# Side-chain changes in a minibinder against an Enterococcus UspA domain protein

An arginine ends the target chain, just past a hydrophobic strand flanked by a helix rich in tyrosine. This site belongs to a UspA domain-containing protein from Enterococcus. All structures and outcomes here are computed predictions for the interface, not measurements.

Target: MSVKRFERILVAVDDSDDSEKAFEYAVMYAKQANGILGIATVMEINRLNVYQVLDVDVLTTEREKAARIAETYRQRAEMNGLTGVEVLLDEGEPGPVIVDDILPRFKGDFLVCGSKSNEKKGLFTIGSQAAYMAKNAPCSVMVVR

Starting binder, 63 residues: MKLKTKITAPYEPIVYYENRSIIIRDEDILVYLRFDPEKITEEEFLELVEYFFEFLEEAEAAR

The two are predicted to dock like this:
């Protein structure tokens, strides 16, 4: 007899503090539910100007940064007792890429992401990428600040 | 079904369980639990919701 629960949890992470909190919730849920955790990291090439995009060293550095973020989170998930953690790397604008490409590829049924908000005044505000995911994801979503 | 909530924010949790949807809002989180009504029964939905609230209670206690 199983209790109904999410089974494939995708957490979207970057180098922000909100991603740290989102990751903690995602790990705790995946452990409790015996679910599979997926870690999504998107290299934001849309924030690079035309000269940066044409610079091989800049692109290589950005790809390595994204890979290090993802690998660090995967290792922390394993240290917390999870197995079978999947890493999903991609590039582009985070919200659309996660919703349209990564979520279907991972078959996620629960998306967890940071708010990427610098507001501290008790109003819950979310950045445009998190808002896009909350509105458009074809599954349940948790936004953490 | 008995829903437990320890989540307190400037806003009350908003519950839409017709159509299998709940919005939970507090100071640190915003959660959209949403499902296709053709793919989950009301009983299964409420079980998932109760499980999720218990998870949030345990997550808050661990902080």

The binder's fourth strand pairs with target strand S140–R145, while its helix lies against target F6, Y25, M28, Y29 and Q32. Each step changes the parent, the best design so far.

## E27->M/I29->R

The E27->M/I29->R variant is predicted to leave the binder far less able to bind. In the parent, loop residue E27 hydrogen-bonds to the backbone of target R145, and strand residue I29 rests on target Y25 and M142. The variant has no reliable pose, possibly because arginine brings charge to a hydrophobic patch.

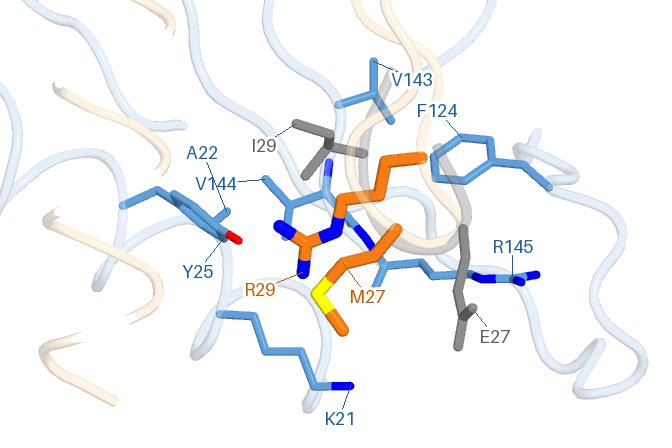
I29->R/E27->M overlaid on the parent's pose near target Y25, V144 and R145, with old side chains gray, new ones orange and target residues blue. The close-ups each come from a single predicted structure, whose polar contacts are dashed; the text goes by what most predictions agree on, which may be fewer bonds.

## L33->Q/E58->Q

With L33->Q/E58->Q, predicted binding is much poorer. Strand position 33 trades packing against target F6 for a hydrogen bond to target S140, and binder F52 also leaves F6. Helix position 58 only grazes the target either way, so lost hydrophobic packing is the likelier cause.

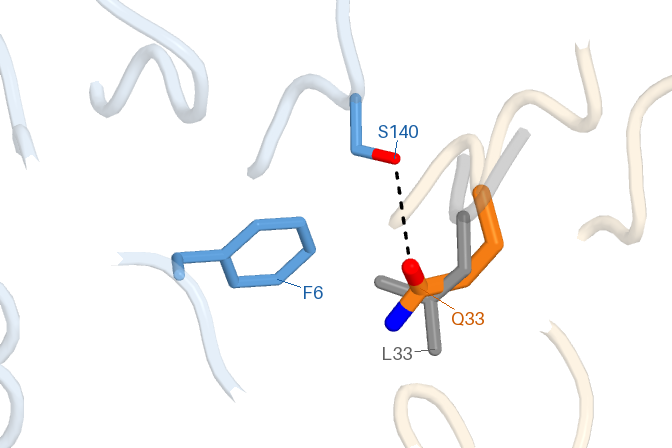
L33->Q beside target F6 and S140.

## L30->E/L33->I

The L30->E/L33->I variant is expected to bind better and becomes the parent. The pose shifts: strand position 30 leaves target F124 and V143 to pair with the R145 backbone and form a salt bridge with that residue. Binder I33 moves from target F6 to M142. Charge pairing may favor the new alignment, though neither change is isolated.

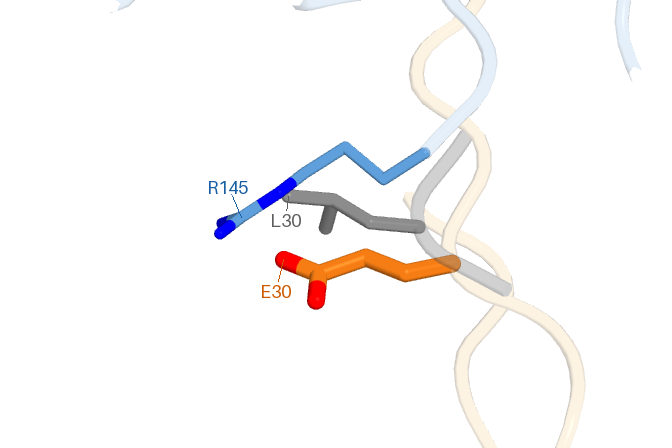
L30->E at target R145, with the old binder overlaid on the new pose.

## P13->L/D36->A/L56->V/A59->M

Overall, P13->L/D36->A/L56->V/A59->M binds more strongly in the model and is carried forward. On the binder helix, the longer M59 adds target E24 to its Y25 and M28 contacts, while V56 withdraws from Y25. Loop residue A36 retains the contacts with target C139 and S140, and position 13 stays clear of the target. Methionine's reach may help, but the credit cannot be divided.

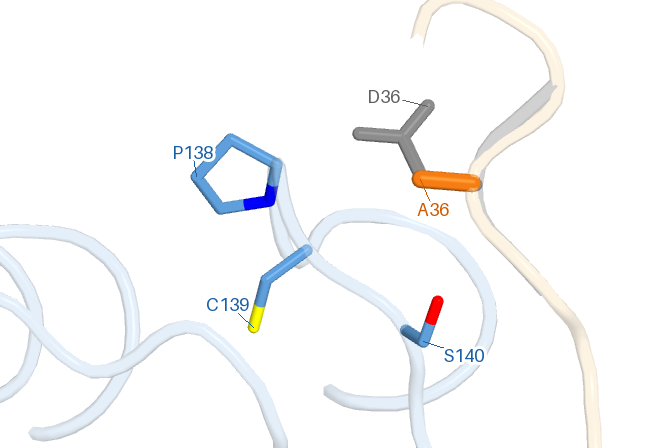
D36->A near target P138, C139 and S140.

## I40->V/E60->R

The I40->V/E60->R variant is thought to be about as able to bind as the parent, which stays. Loop residue V40 touches target F6 as well as K4, whereas helix position 60 loses its hydrogen bond to target Y25. The two effects may cancel.

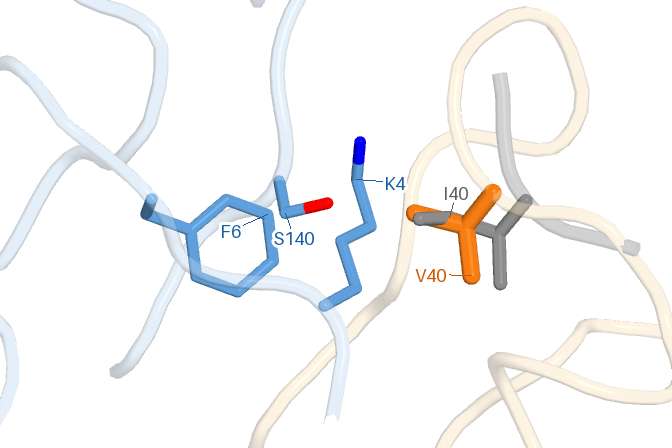
I40->V near target K4, F6 and S140.

## Y32->M/I40->V

If Y32->M/I40->V is made, binding is likely to be better, and this becomes the parent. Like the tyrosine, strand residue M32 pairs with and packs against target V143. V40 again reaches target F6, and binder I33 gains target F110. Compared with the previous step, the benefit could reflect methionine, retention of E60, or both.

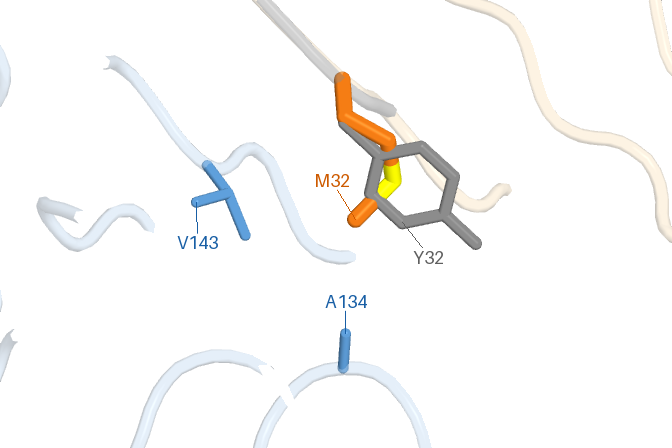
Y32->M beside target A134 and V143.

## D28->Q/F35->N

The D28->Q/F35->N variant is dropped, with far weaker predicted binding. Strand position 35 loses its aromatic contact with target F6. Loop position 28 switches from target K21 to the R145 backbone, and binder E30 slips to target V143. The strand seems to revert to its starting alignment.

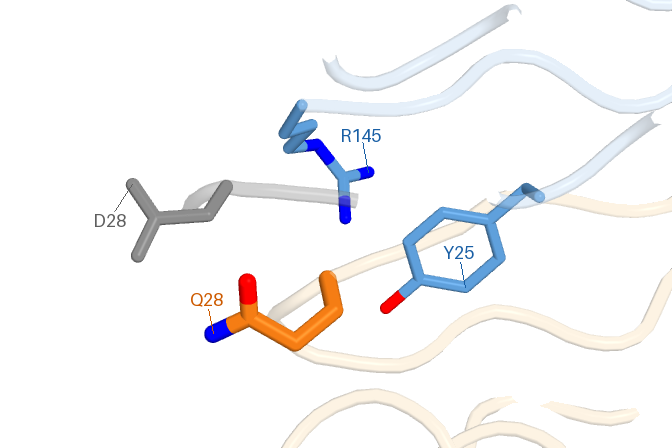
D28->Q near target Y25 and R145, with the old binder overlaid on the new pose.

## L48->A/R63->E

All told, L48->A/R63->E binds more weakly in the model. Alanine at helix position 48 no longer reaches target V3, K4 and F6. Reversing the binder's terminal charge removes a salt bridge to target E24. Either loss could matter.

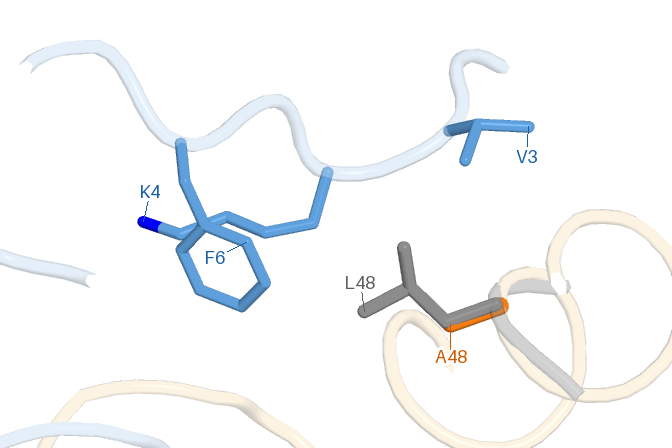
L48->A facing target V3, K4 and F6.

## A36->I/E44->L/F55->L/E60->D

The A36->I/E44->L/F55->L/E60->D variant is predicted to be much less able to bind. On the helix, L55 keeps target Y25 and M28 but loses Y29 and Q32, D60 loses the hydrogen bond to Y25, and L44 moves from target K4 to R5. Loop residue I36 adds target P138, apparently too little to offset the thinner helix contact.

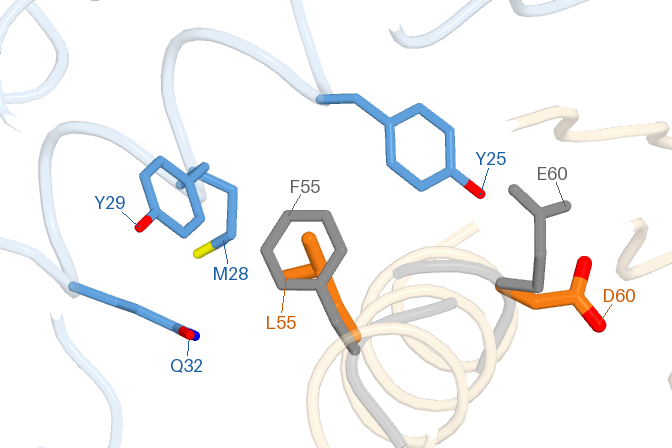
F55->L/E60->D against target Y25, M28, Y29 and Q32.

## V31->A/V56->M

With V31->A/V56->M, binding is likely to be far poorer. Strand residue V31 sits against target Y25, M142 and V144, where alanine makes only marginal contact. Helix residue M56 gains packing on Y25, but probably cannot fill the gap under the strand.

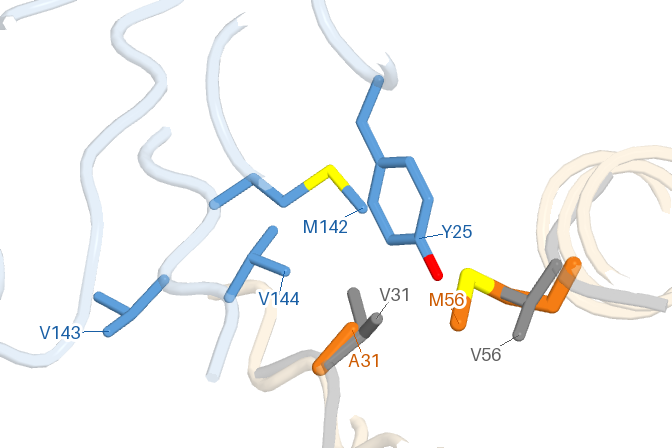
V31->A/V56->M near target Y25, M142 and V144.

## F55->W/V56->T

The F55->W/V56->T variant has weaker predicted binding and is set aside. Tryptophan keeps phenylalanine's packing on target Y25, M28 and Y29, adds M142 and hydrogen-bonds to Q32. Position 56 remains peripheral, and binder M59 loses target E24. These contacts do not clearly explain the decline.

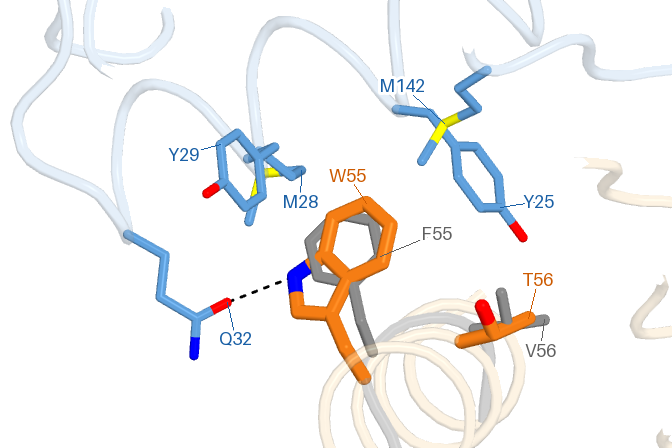
F55->W/V56->T near target Y25, M28, Y29, Q32 and M142.

## E30->R/I33->Q

In the model, E30->R/I33->Q binds far more weakly, with no dependable pose. Arginine replaces the acidic partner of target R145 and plausibly repels it. Glutamine puts a polar group where isoleucine met the hydrophobic target residues F110 and M142.

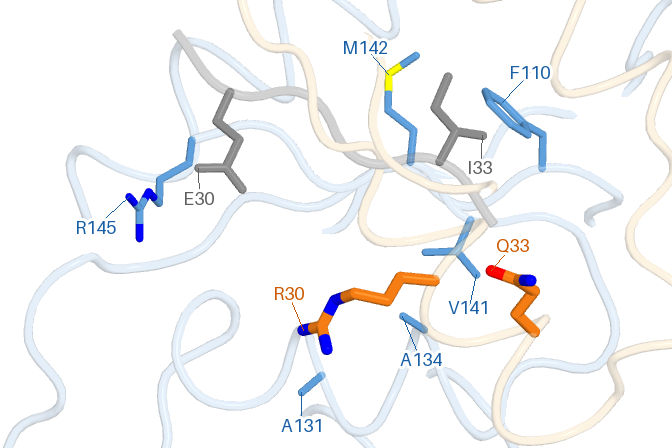
E30->R/I33->Q overlaid on the parent's pose near target F110, M142 and R145.

## I33->V/R34->L

The I33->V/R34->L variant is thought to be less able to bind, and it adopts a different pose. Binder L34 abandons backbone pairing with target V141 and takes I33's place on target F110 and M142. V33 instead meets target F124 and V143. Adjacent hydrophobic residues may permit a less favorable strand alignment.

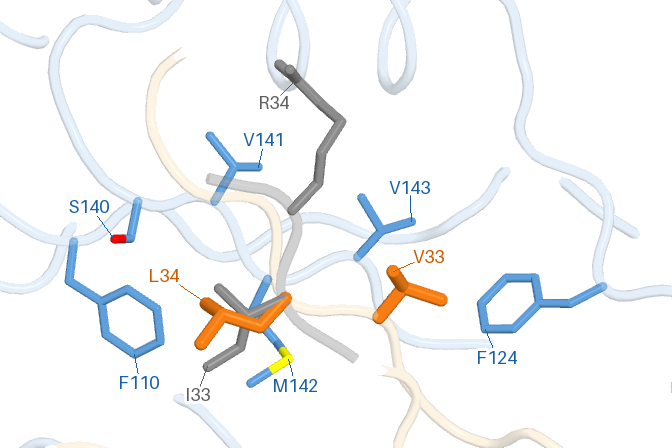
R34->L/I33->V near target F110, F124, M142 and V143, with the old binder overlaid on the new pose.

## V40->S/F55->W

If V40->S/F55->W is made, predicted binding is much poorer. W55 repeats its earlier contacts, while S40 loses target K4 and F6. The decline exceeds that of the other tryptophan variant, suggesting that this loop position needs a hydrophobic side chain.

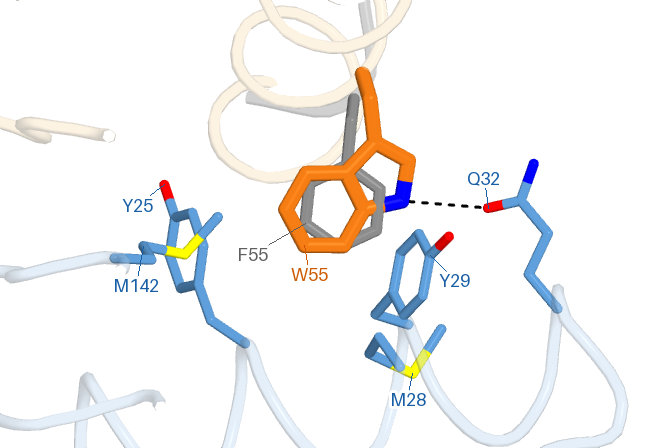
F55->W against target Y25, M28, Y29, Q32 and M142.

## I29->V/L48->E

The I29->V/L48->E variant is dropped, with weaker binding expected. The shorter V29 only brushes target K21. E48 loses target F6 and scarcely reaches V3 and K4, so an acid seems a poor substitute for leucine despite the nearby lysine.

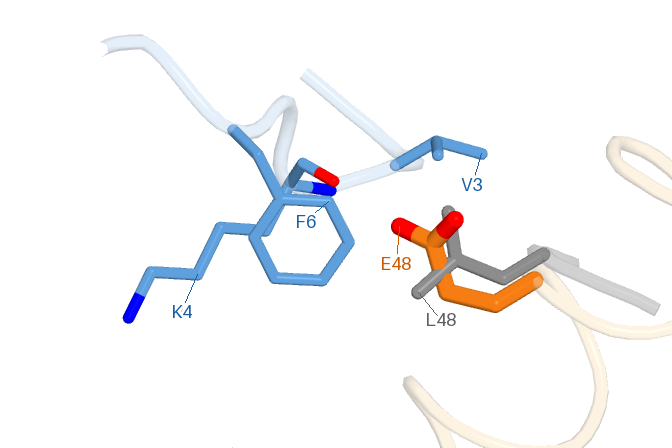
L48->E near target V3, K4 and F6.

## I33->W/E44->H/E47->I/M59->V

Overall, I33->W/E44->H/E47->I/M59->V is predicted to bind far more weakly. In the parent, the three helix positions touch target K4, V3 and the E24–M28 surface, respectively. Tryptophan may crowd target F110 and M142, but without a trustworthy pose the cause is unresolved.

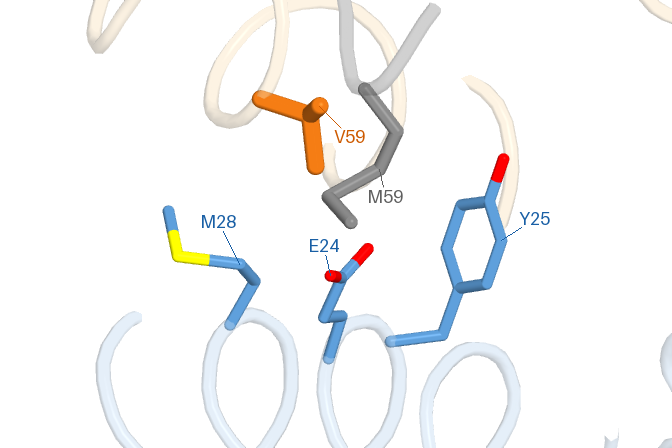
M59->V near target E24, Y25 and M28.

## D28->Y/I33->F/F52->I/F55->V

The D28->Y/I33->F/F52->I/F55->V variant is thought to be far less able to bind. Y28 keeps the backbone bond to target K21, and F33 spreads to target F6 and S140. On the helix, however, I52 loses target F110 and M142, and V55 loses Y25 and Q32. A ring on the strand apparently cannot replace those on the helix.

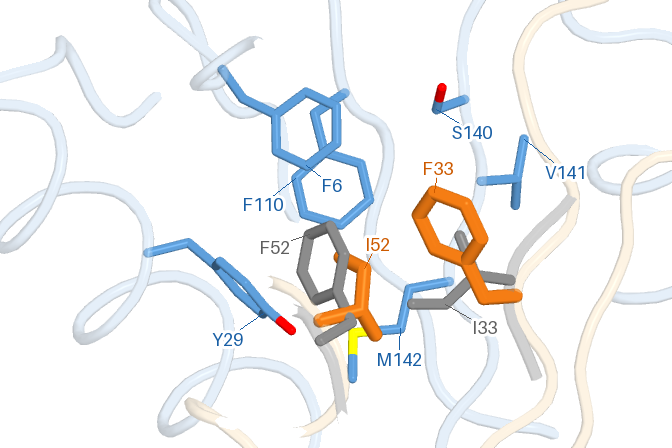
I33->F/F52->I among target F6, Y29, F110 and M142.

## L48->M/F52->H

With L48->M/F52->H, binding is likely to be much poorer. Binder H52 hydrogen-bonds to target Y29 but gives up F6, F110 and M142, while M48 loses target V3. The polar ring probably suits this hydrophobic pocket poorly.

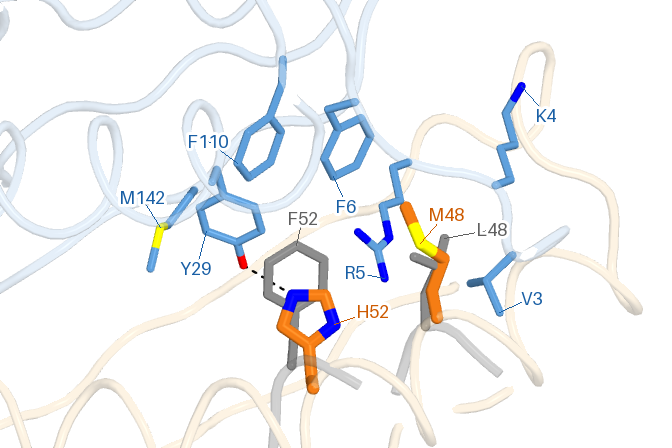
F52->H/L48->M near target V3, F6, Y29, F110 and M142.

## The resulting design and its interface

The best design comes from the Y32->M/I40->V step and also carries L30->E/L33->I and P13->L/D36->A/L56->V/A59->M. It is predicted to bind far better than the start, with a confidently modelled interface.

Final binder: MKLKTKITAPYELIVYYENRSIIIRDEDIEVMIRFAPEKVTEEEFLELVEYFFEFVEEMEAAR

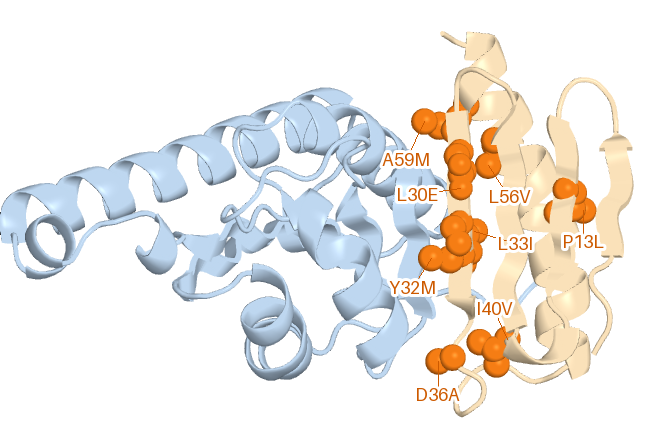
The final complex, with the target pale blue, the binder pale orange and side chains that differ from the start as orange spheres.

The predictions favor a binder strand whose positions 30, 32 and 34 pair with target R145, V143 and V141, with an acid at 30. They favor medium-sized, branched hydrophobic residues at binder 31 and 33 against target M142, and phenylalanine at 35 and valine at 40 against target F6. On the binder helix, they favor leucine at 48, phenylalanine at 52 and 55, and methionine at 59, covering target F6, F110 and the Y25–Y29 surface. Binder E60 and R63 supply polar contacts at the rim.

Most changes are tested in combination, so individual preferences remain inferences. The predictions disfavor shrinking the hydrophobic anchors or making them polar, tryptophan at binder 33 or 55, positive charge facing target R145, and changes that move the strand out of alignment.